Nanobody substitutions against a Bacillaceae PRD domain

The binder covered a surface of several helices and adjoining loops, with both charged and nonpolar side chains, on a PRD domain-containing protein from Bacillaceae. All structures and outcomes here were computed, with each effect judged from a modelled interface and none measured.

Target: MVQVQERLKILLEANVITKEASKIAAEAADRLGAQAPQAPLDMLITHLATALTRLERGEELEAPPESMFKEVQQSVYLQNAMEEIRWVENRLGSILPEKEQKFLQLHYVSNFQQMGGRSL

Starting nanobody: EVQLVESGGGQVETGGSLRLSCQASGSPLSRYKMAWFRQRPGKEREFVATISRGGDSITYGSSVKGRFTISRDNAKSTVYLQMNSLKPEDTAVYYCYALSDWDESWGQGTQVTVSS

Here is the predicted structure of the unmutated complex.
Amino acid sequence: MVQVQERLKILLEANVITKEASKIAAEAADRLGAQAPQAPLDMLITHLATALTRLERGEELEAPPESMFKEVQQSVYLQNAMEEIRWVENRLGSILPEKEQKFLQLHYVSNFQQMGGRSL
Amino acid sequence: EVQLVESGGGQVETGGSLRLSCQASGSPLSRYKMAWFRQRPGKEREFVATISRGGDSITYGSSVKGRFTISRDNAKSTVYLQMNSLKPEDTAVYYCYALSDWDESWGQGTQVTVSS
């Protein structure tokens, strides 16, 4: 997880994310384990930390392209993604807005799909 | 997906100035918070400057504050880094970085060399 910590440090120094968001994102990355593929993990962690930062700062997420979510809803990994999001909500102490939940479902499903391909 | 190309790097004497440009294509620049990072020889990549989508919020790294100025021209899809009072410690590969709610991108980097 050295590259995750380096990415979070860079974003924190740039004031793109908050310290609390960085801490929660690092813990979420640890939950996925050492087998998580690097590029999907970097994308997930960046966008999880920015999502939590938006919540903390009262900022809104841009509307996503609708086509991005059809495949997520059909994924066998949707339940795994929802479990991770519930963990984030418990760690945060609050429920994430629906837009942010759907956004994170996309990134978690993508990450789990890559992990499934790596079980070989 | 947004593509970024840096330019304006080169060799300059201590105390000199350079202006870096970062040209964006493939997506409107206005969707992105933009930043410059650099990687000095043998060092980790470090933060230099950020600028908000609208240009109204700017942050600098402590080692460049007061000497470097980030700016953006969304109509020309370009982000700039004006570097003044350059020091040998500023020698690095400079990278442009774009971040939106949905994607991110890094440029390939441009070399800046500051000679004594």

Numbering runs sequentially along each chain, without an antibody scheme. Every substitution was in the binder, and each round was built on and compared with the best design so far.

At the start, binder framework residues F37 and F47 lay against target I10, E13 and A14. CDR3 reached the target loop around L61 and the helices beside it.

Round 1 made L99N, S100Y and D101T in CDR3. L99 had rested on target V16, S100 had grazed target H47, and D101 had formed a salt bridge with target R54. The set was predicted to be severely damaging. No reliable pose emerged, so the cause stayed unclear.

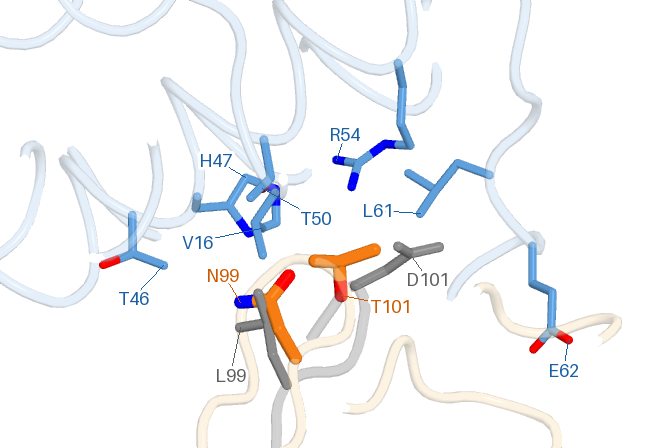
D101T and L99N near target V16, R54 and E62, with old side chains gray, new ones orange and target residues blue. Throughout, dashed lines are the polar contacts of just the one model drawn; the text follows the consensus of the predictions, so the two can differ.

Round 2 combined K33F, W102T and E104D. K33 in CDR1 had sat near the like charge of target R57. In CDR3, W102 had packed against target L61, P64, F69 and F103, and E104 had paired with target R7. Expected affinity fell steeply, and the binder could not be placed with confidence. Losing the large indole ring was a plausible contributor.

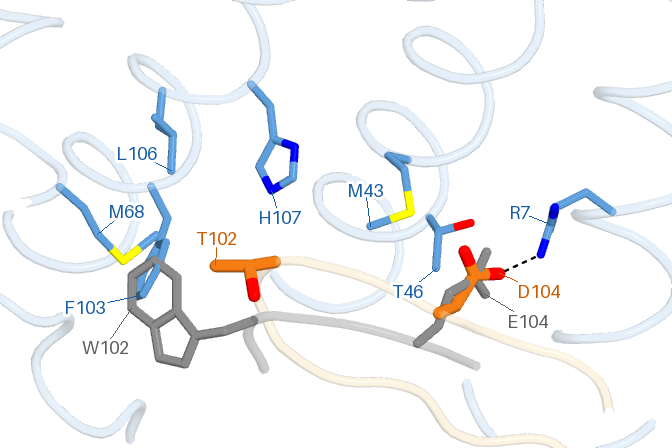
W102T and E104D with target R7, M43 and F103.

Round 3 tried R31K, Y97W and D101Q. R31 in CDR1 had no steady partner, Y97 in CDR3 touched target L11, and D101 lay near target E62 as well as R54. The substitutions were predicted to be tolerated but were not kept. W97 added target V16, while Q101 lost the salt bridge and kept a hydrogen bond to the target E62 backbone. Relief from repulsion by E62 may have offset the lost pairing.

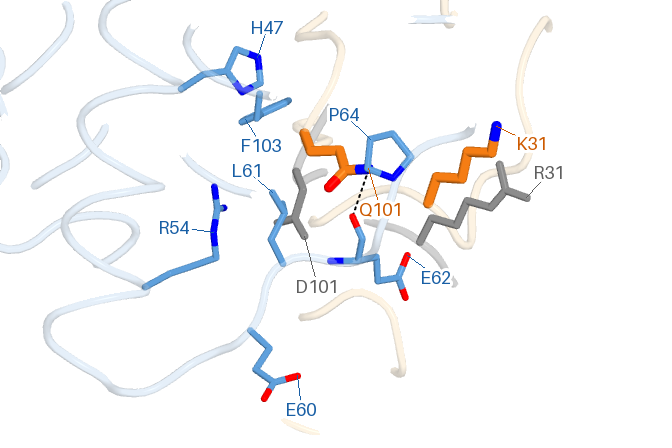
D101Q and R31K with target H47, R54 and E62.

Round 4 introduced T50V, L99Y and D101E, where binder T50 in CDR2 had touched target A14, L99 target V16, and D101 target R54 and L61. A large loss of affinity was expected. With no dependable pose, contacts could not explain it.

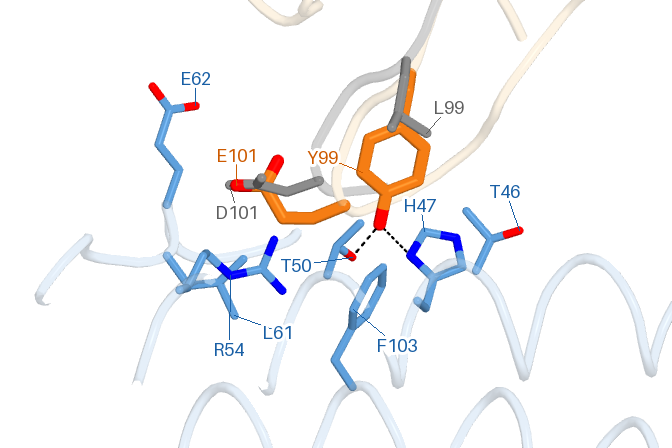
D101E and L99Y with target T46, R54 and E62.

Round 5 made P28I, K33Y and R53K. P28 in CDR1 had no lasting contact, K33 was near target R57, and R53 in CDR2 brushed target E62. This was predicted to be damaging, and the uncertain placement offered no reason.

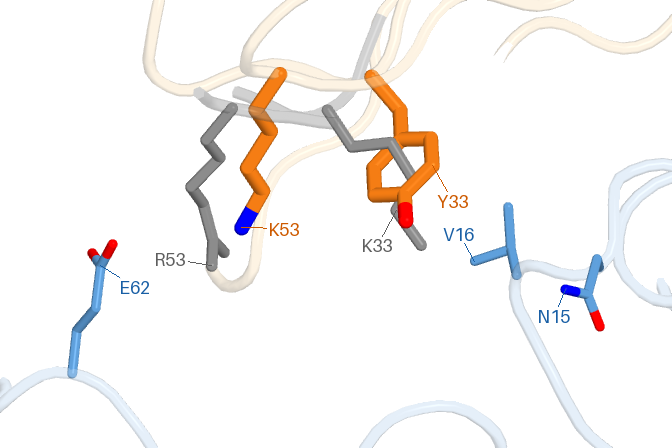
K33Y and R53K with target N15, V16 and E62.

Round 6 brought T50F, D101Y and D103R, replacing binder residues that met target A14, R54 and, faintly, H47, respectively. Affinity was expected to drop sharply. No trustworthy pose remained, perhaps because three bulkier side chains were hard to accommodate.

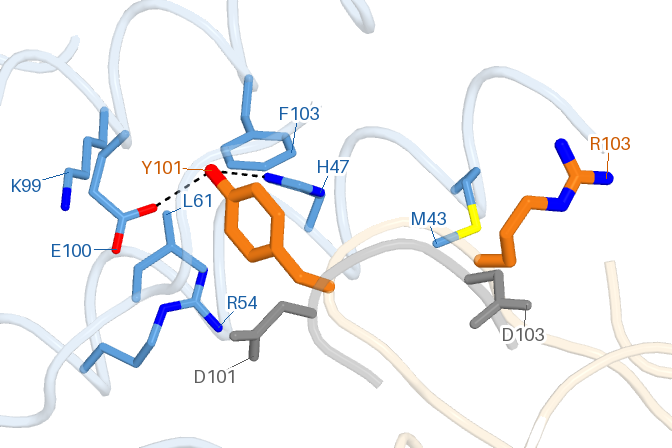
D101Y and D103R with target H47, R54 and L61.

Round 7 changed the same positions, with the same original partners, through T50L, D101Q and D103F. The combination was predicted to be highly advantageous and became the best design so far. L50 reached target V16, binder F103 packed on target P65, and Q101 hydrogen bonded to the backbone of target E60 and E62. Binder W102 gained a hydrogen bond to the target A63 backbone, and binder E44 a salt bridge with target K9. Removing two acids near an acidic loop and adding nonpolar contact probably helped, although D101Q had brought no net gain in round 3.

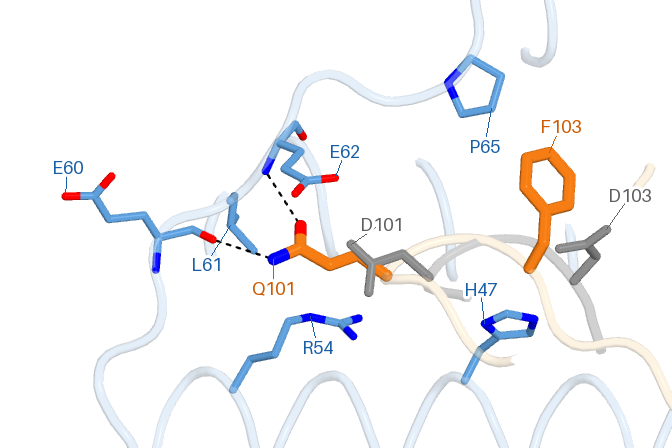
D101Q and D103F with target R54, E60, E62 and P65.

Round 8 tested R31K, R53K and Y97W. R31 was still unpartnered, R53 now formed a salt bridge with target E62, and Y97 touched target L11. Expected affinity was essentially unchanged, and the set was dropped. K53 preserved the bridge and W97 added target V16, but the binder Q101 backbone lost a hydrogen bond to target R54.

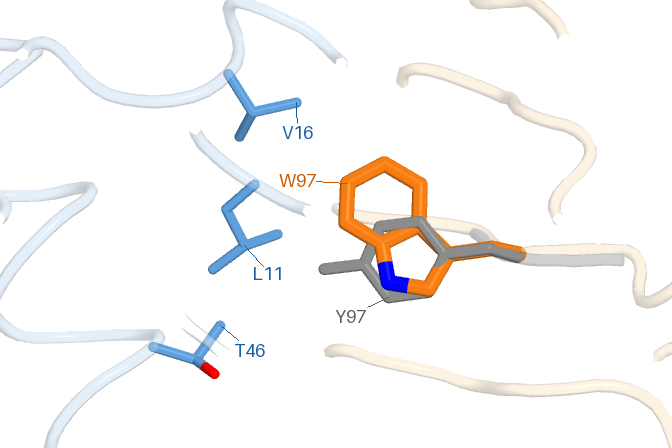
Y97W with target L11, V16 and T46.

Round 9 made Q101K, W102H and E104Q. Q101 had held the target E60 to E62 backbone, W102 had lain against target E62 to P65, K99, E100 and F103, and E104 had paired with target R7. The prediction was of severe damage. The binder moved to a different pose, with Q104 meeting target S75, V109 and S110. Changing three anchoring residues together apparently cost it the original site.

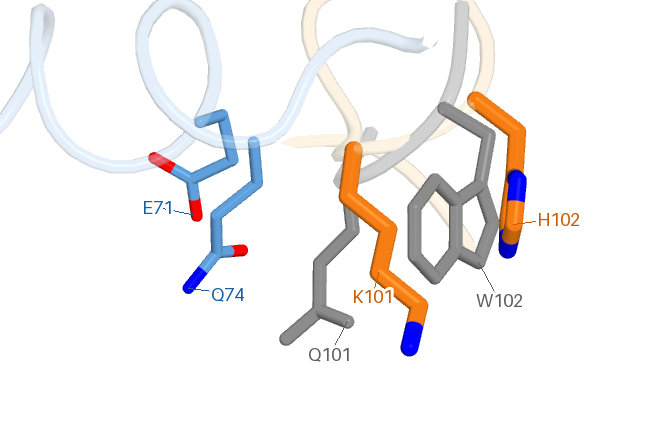
W102H and Q101K near target E71 and Q74, with the old binder laid onto the new pose.

Round 10 combined L50W, Q101W and W102A, at residues that had touched target V16, the target loop backbone and the patch around target P64, respectively. These were expected to reduce affinity greatly, and no credible pose was found. Alanine would leave most of the indole's space empty.

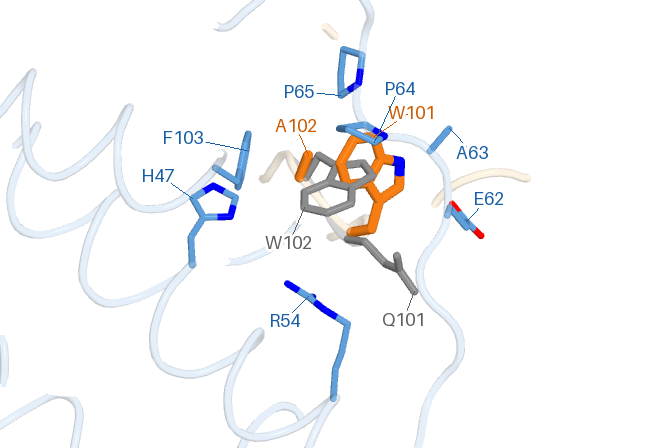
Q101W and W102A with target R54, E62 and P64, the variant laid onto the earlier design's pose.

Round 11 tried L50V, R53K and W102F. L50 had contacted target V16, R53 target E62, and W102 the patch around target P64. The set was predicted to be damaging. V50 only grazed target A14 and K53 had no steady partner. F102 retained some packing but lost target P65, K99 and E100 and the bond to the A63 backbone, consistent with a smaller ring lacking the indole NH.

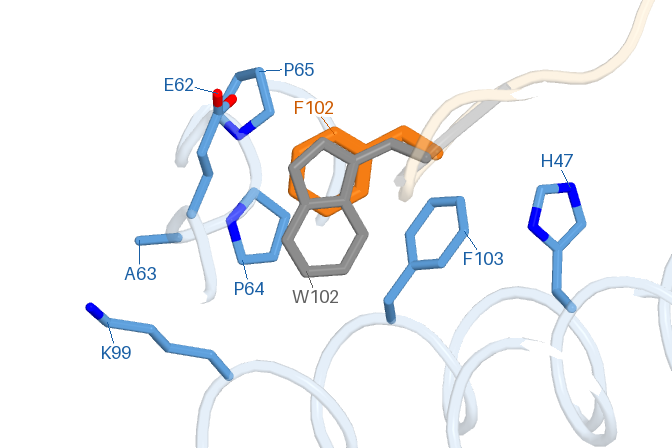
W102F with target A63, P64, P65 and F103.

Round 12 introduced G55S, Y97W and L99K. G55 in CDR2 had no regular contact, Y97 touched target L11, and L99 now only skimmed target V16 and T50. They were expected to enhance affinity and were carried forward. S55 stayed unpartnered, W97 covered target L11 and V16, and binder K99 packed on target T46 and T50, despite the nearby positive R54. Lysine's long aliphatic stem may have supplied useful packing, but its contribution was not isolated.

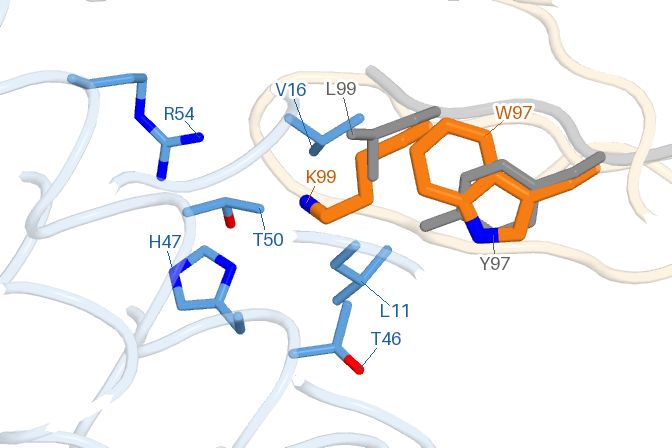
L99K and Y97W with target L11, V16, T46 and T50.

Round 13 made R53N, F103Y and E104D. R53 and E104 had formed salt bridges with target E62 and R7, and binder F103 had packed on target P65, M68 and F103. Predicted damage was heavy, with no reliable placement. Asparagine lacked the charge for one bridge, and aspartate may have been too short for the other.

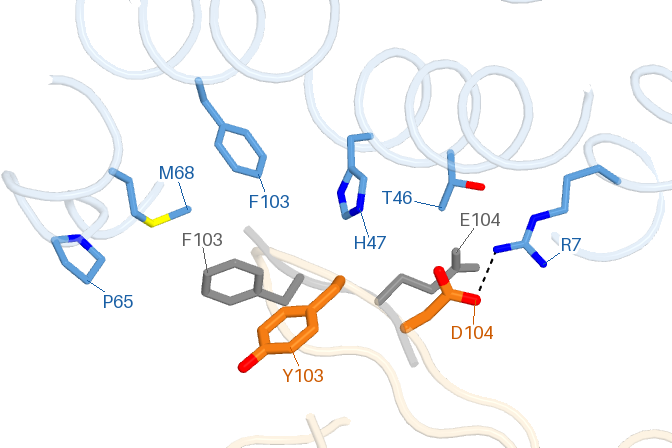
E104D and F103Y with target R7, P65 and M68.

Round 14 combined R53Q, Q101G and W102M, all at residues that had touched target E62 and, for the latter two, its loop neighbours. A steep fall in affinity was expected, and the pose was unresolved. The binder had plausibly given up too much of its hold on that loop.

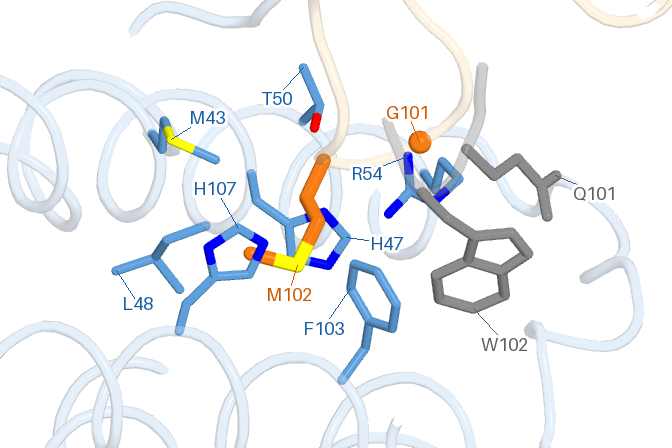
W102M and Q101G with target H47, R54 and F103, the variant laid onto the earlier design's pose.

Round 15 tested L50M, R53Y and K99T. L50 had only light contact with target A14 and V16, R53 paired with target E62, and binder K99 lay on target T46 and T50. This was predicted to be very damaging. No convincing pose appeared, though losing both positive charges may have mattered.

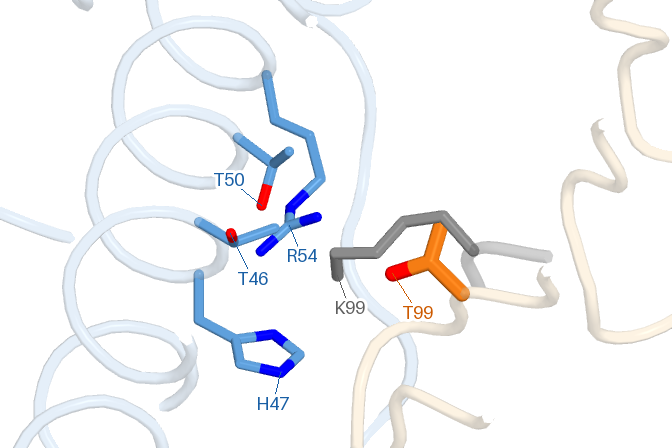
K99T with target T46, H47, T50 and R54.

Round 16 made L50I, F103W and E104F. L50 had skimmed target A14 and V16, binder F103 had rested on target P65, M68 and F103, and E104 had bridged to target R7. Affinity was expected to decline. I50 behaved like leucine, W103 merely brushed target H47, and F104 packed on target D42, M43, T46 and H47. That packing apparently did not repay the lost ring contacts and the lost bridges to target R7 and E62.

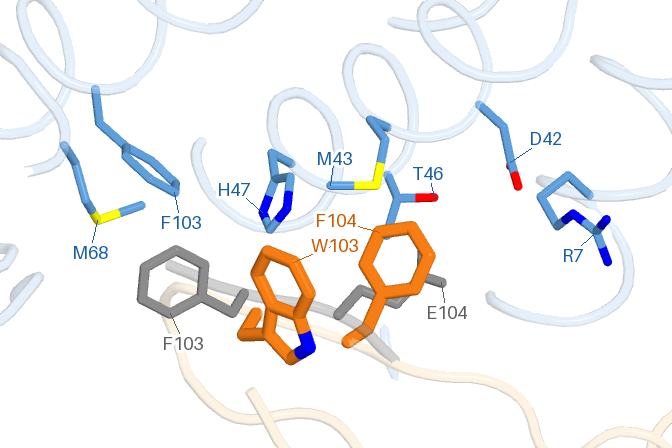
E104F and F103W with target R7, M43, H47 and M68.

Round 17 tried W97I, Q101D and W102Y. W97 had covered target L11 and V16, while Q101 and W102 had hydrogen bonded to the target loop backbone. The set was predicted to be strongly damaging and yielded no dependable pose. Two smaller side chains and an acid returned near target E62 could all have contributed.

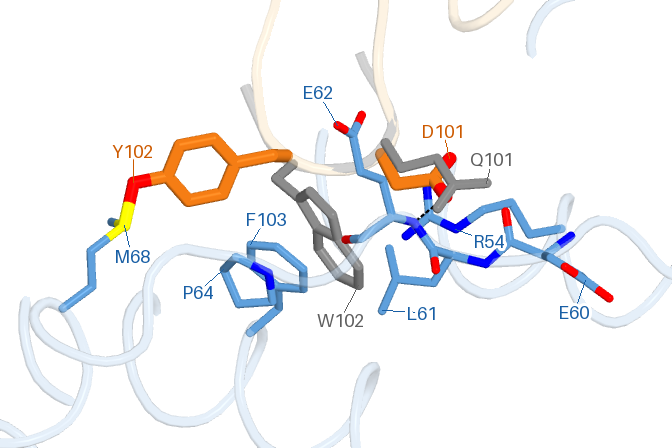
W102Y and Q101D with target R54, E60, E62 and P64.

Round 18 introduced P28T, R31K and R53K. Neither P28 nor R31 had a steady partner, and R53 paired with target E62. The substitutions were predicted to be advantageous and were kept. T28 made no steady contact, but K31 and K53 both formed salt bridges with target E62. The added bridge was a likely reason, although the same lysines gave no gain in round 8, so T28 or the changed background may have helped position them.

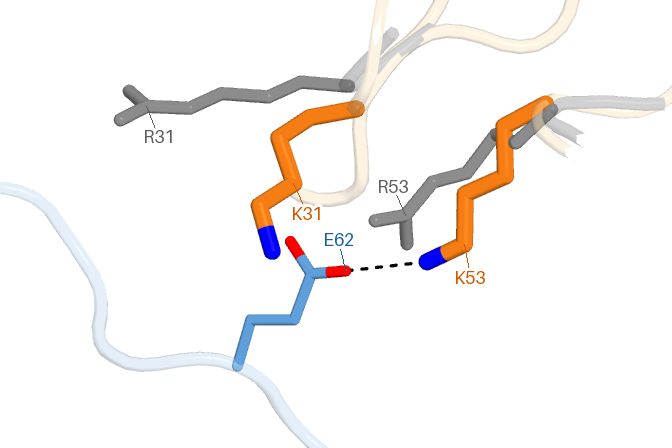
R53K and R31K with target E62.

The round 18 design was the best overall, with a confidently modelled interface and much higher expected affinity than the start. It carried P28T, R31K, T50L, R53K, G55S, Y97W, L99K, D101Q and D103F.

Final nanobody: EVQLVESGGGQVETGGSLRLSCQASGSTLSKYKMAWFRQRPGKEREFVALISKGSDSITYGSSVKGRFTISRDNAKSTVYLQMNSLKPEDTAVYYCWAKSQWFESWGQGTQVTVSS

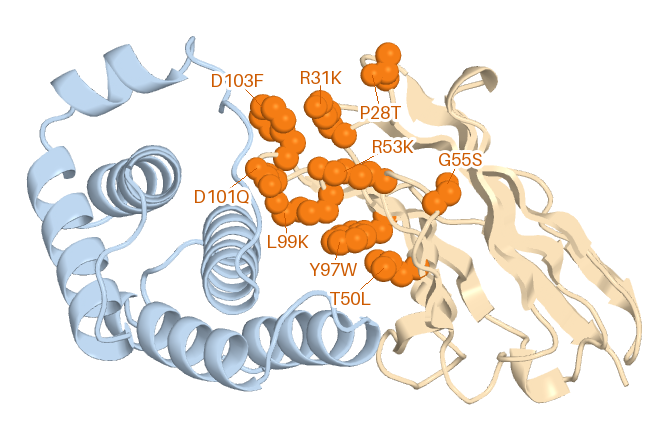
The whole final complex, with the target pale blue, the binder pale orange and side chains that differ from the start as orange spheres.

The predictions favored a CDR3 fitted closely to the target's E60 to P65 loop: a neutral glutamine at binder 101 to bond with its backbone, tryptophan at 102 for broad packing, and phenylalanine at 103 against target P65 and M68. They also favored positive side chains at binder 31 and 53 facing target E62, glutamate at 104 facing target R7, and a long lysine at 99 across target T46 and T50. Binder aromatics F37, F47, W97 and W106 covered the patch of target I10, L11, A14 and V16, with binder L50 at its edge. The changes to avoid were replacing binder W102 or E104, removing the charge at binder 53, and returning an acid to binder 101. Every set containing one of these was predicted to be damaging, though none was tested alone.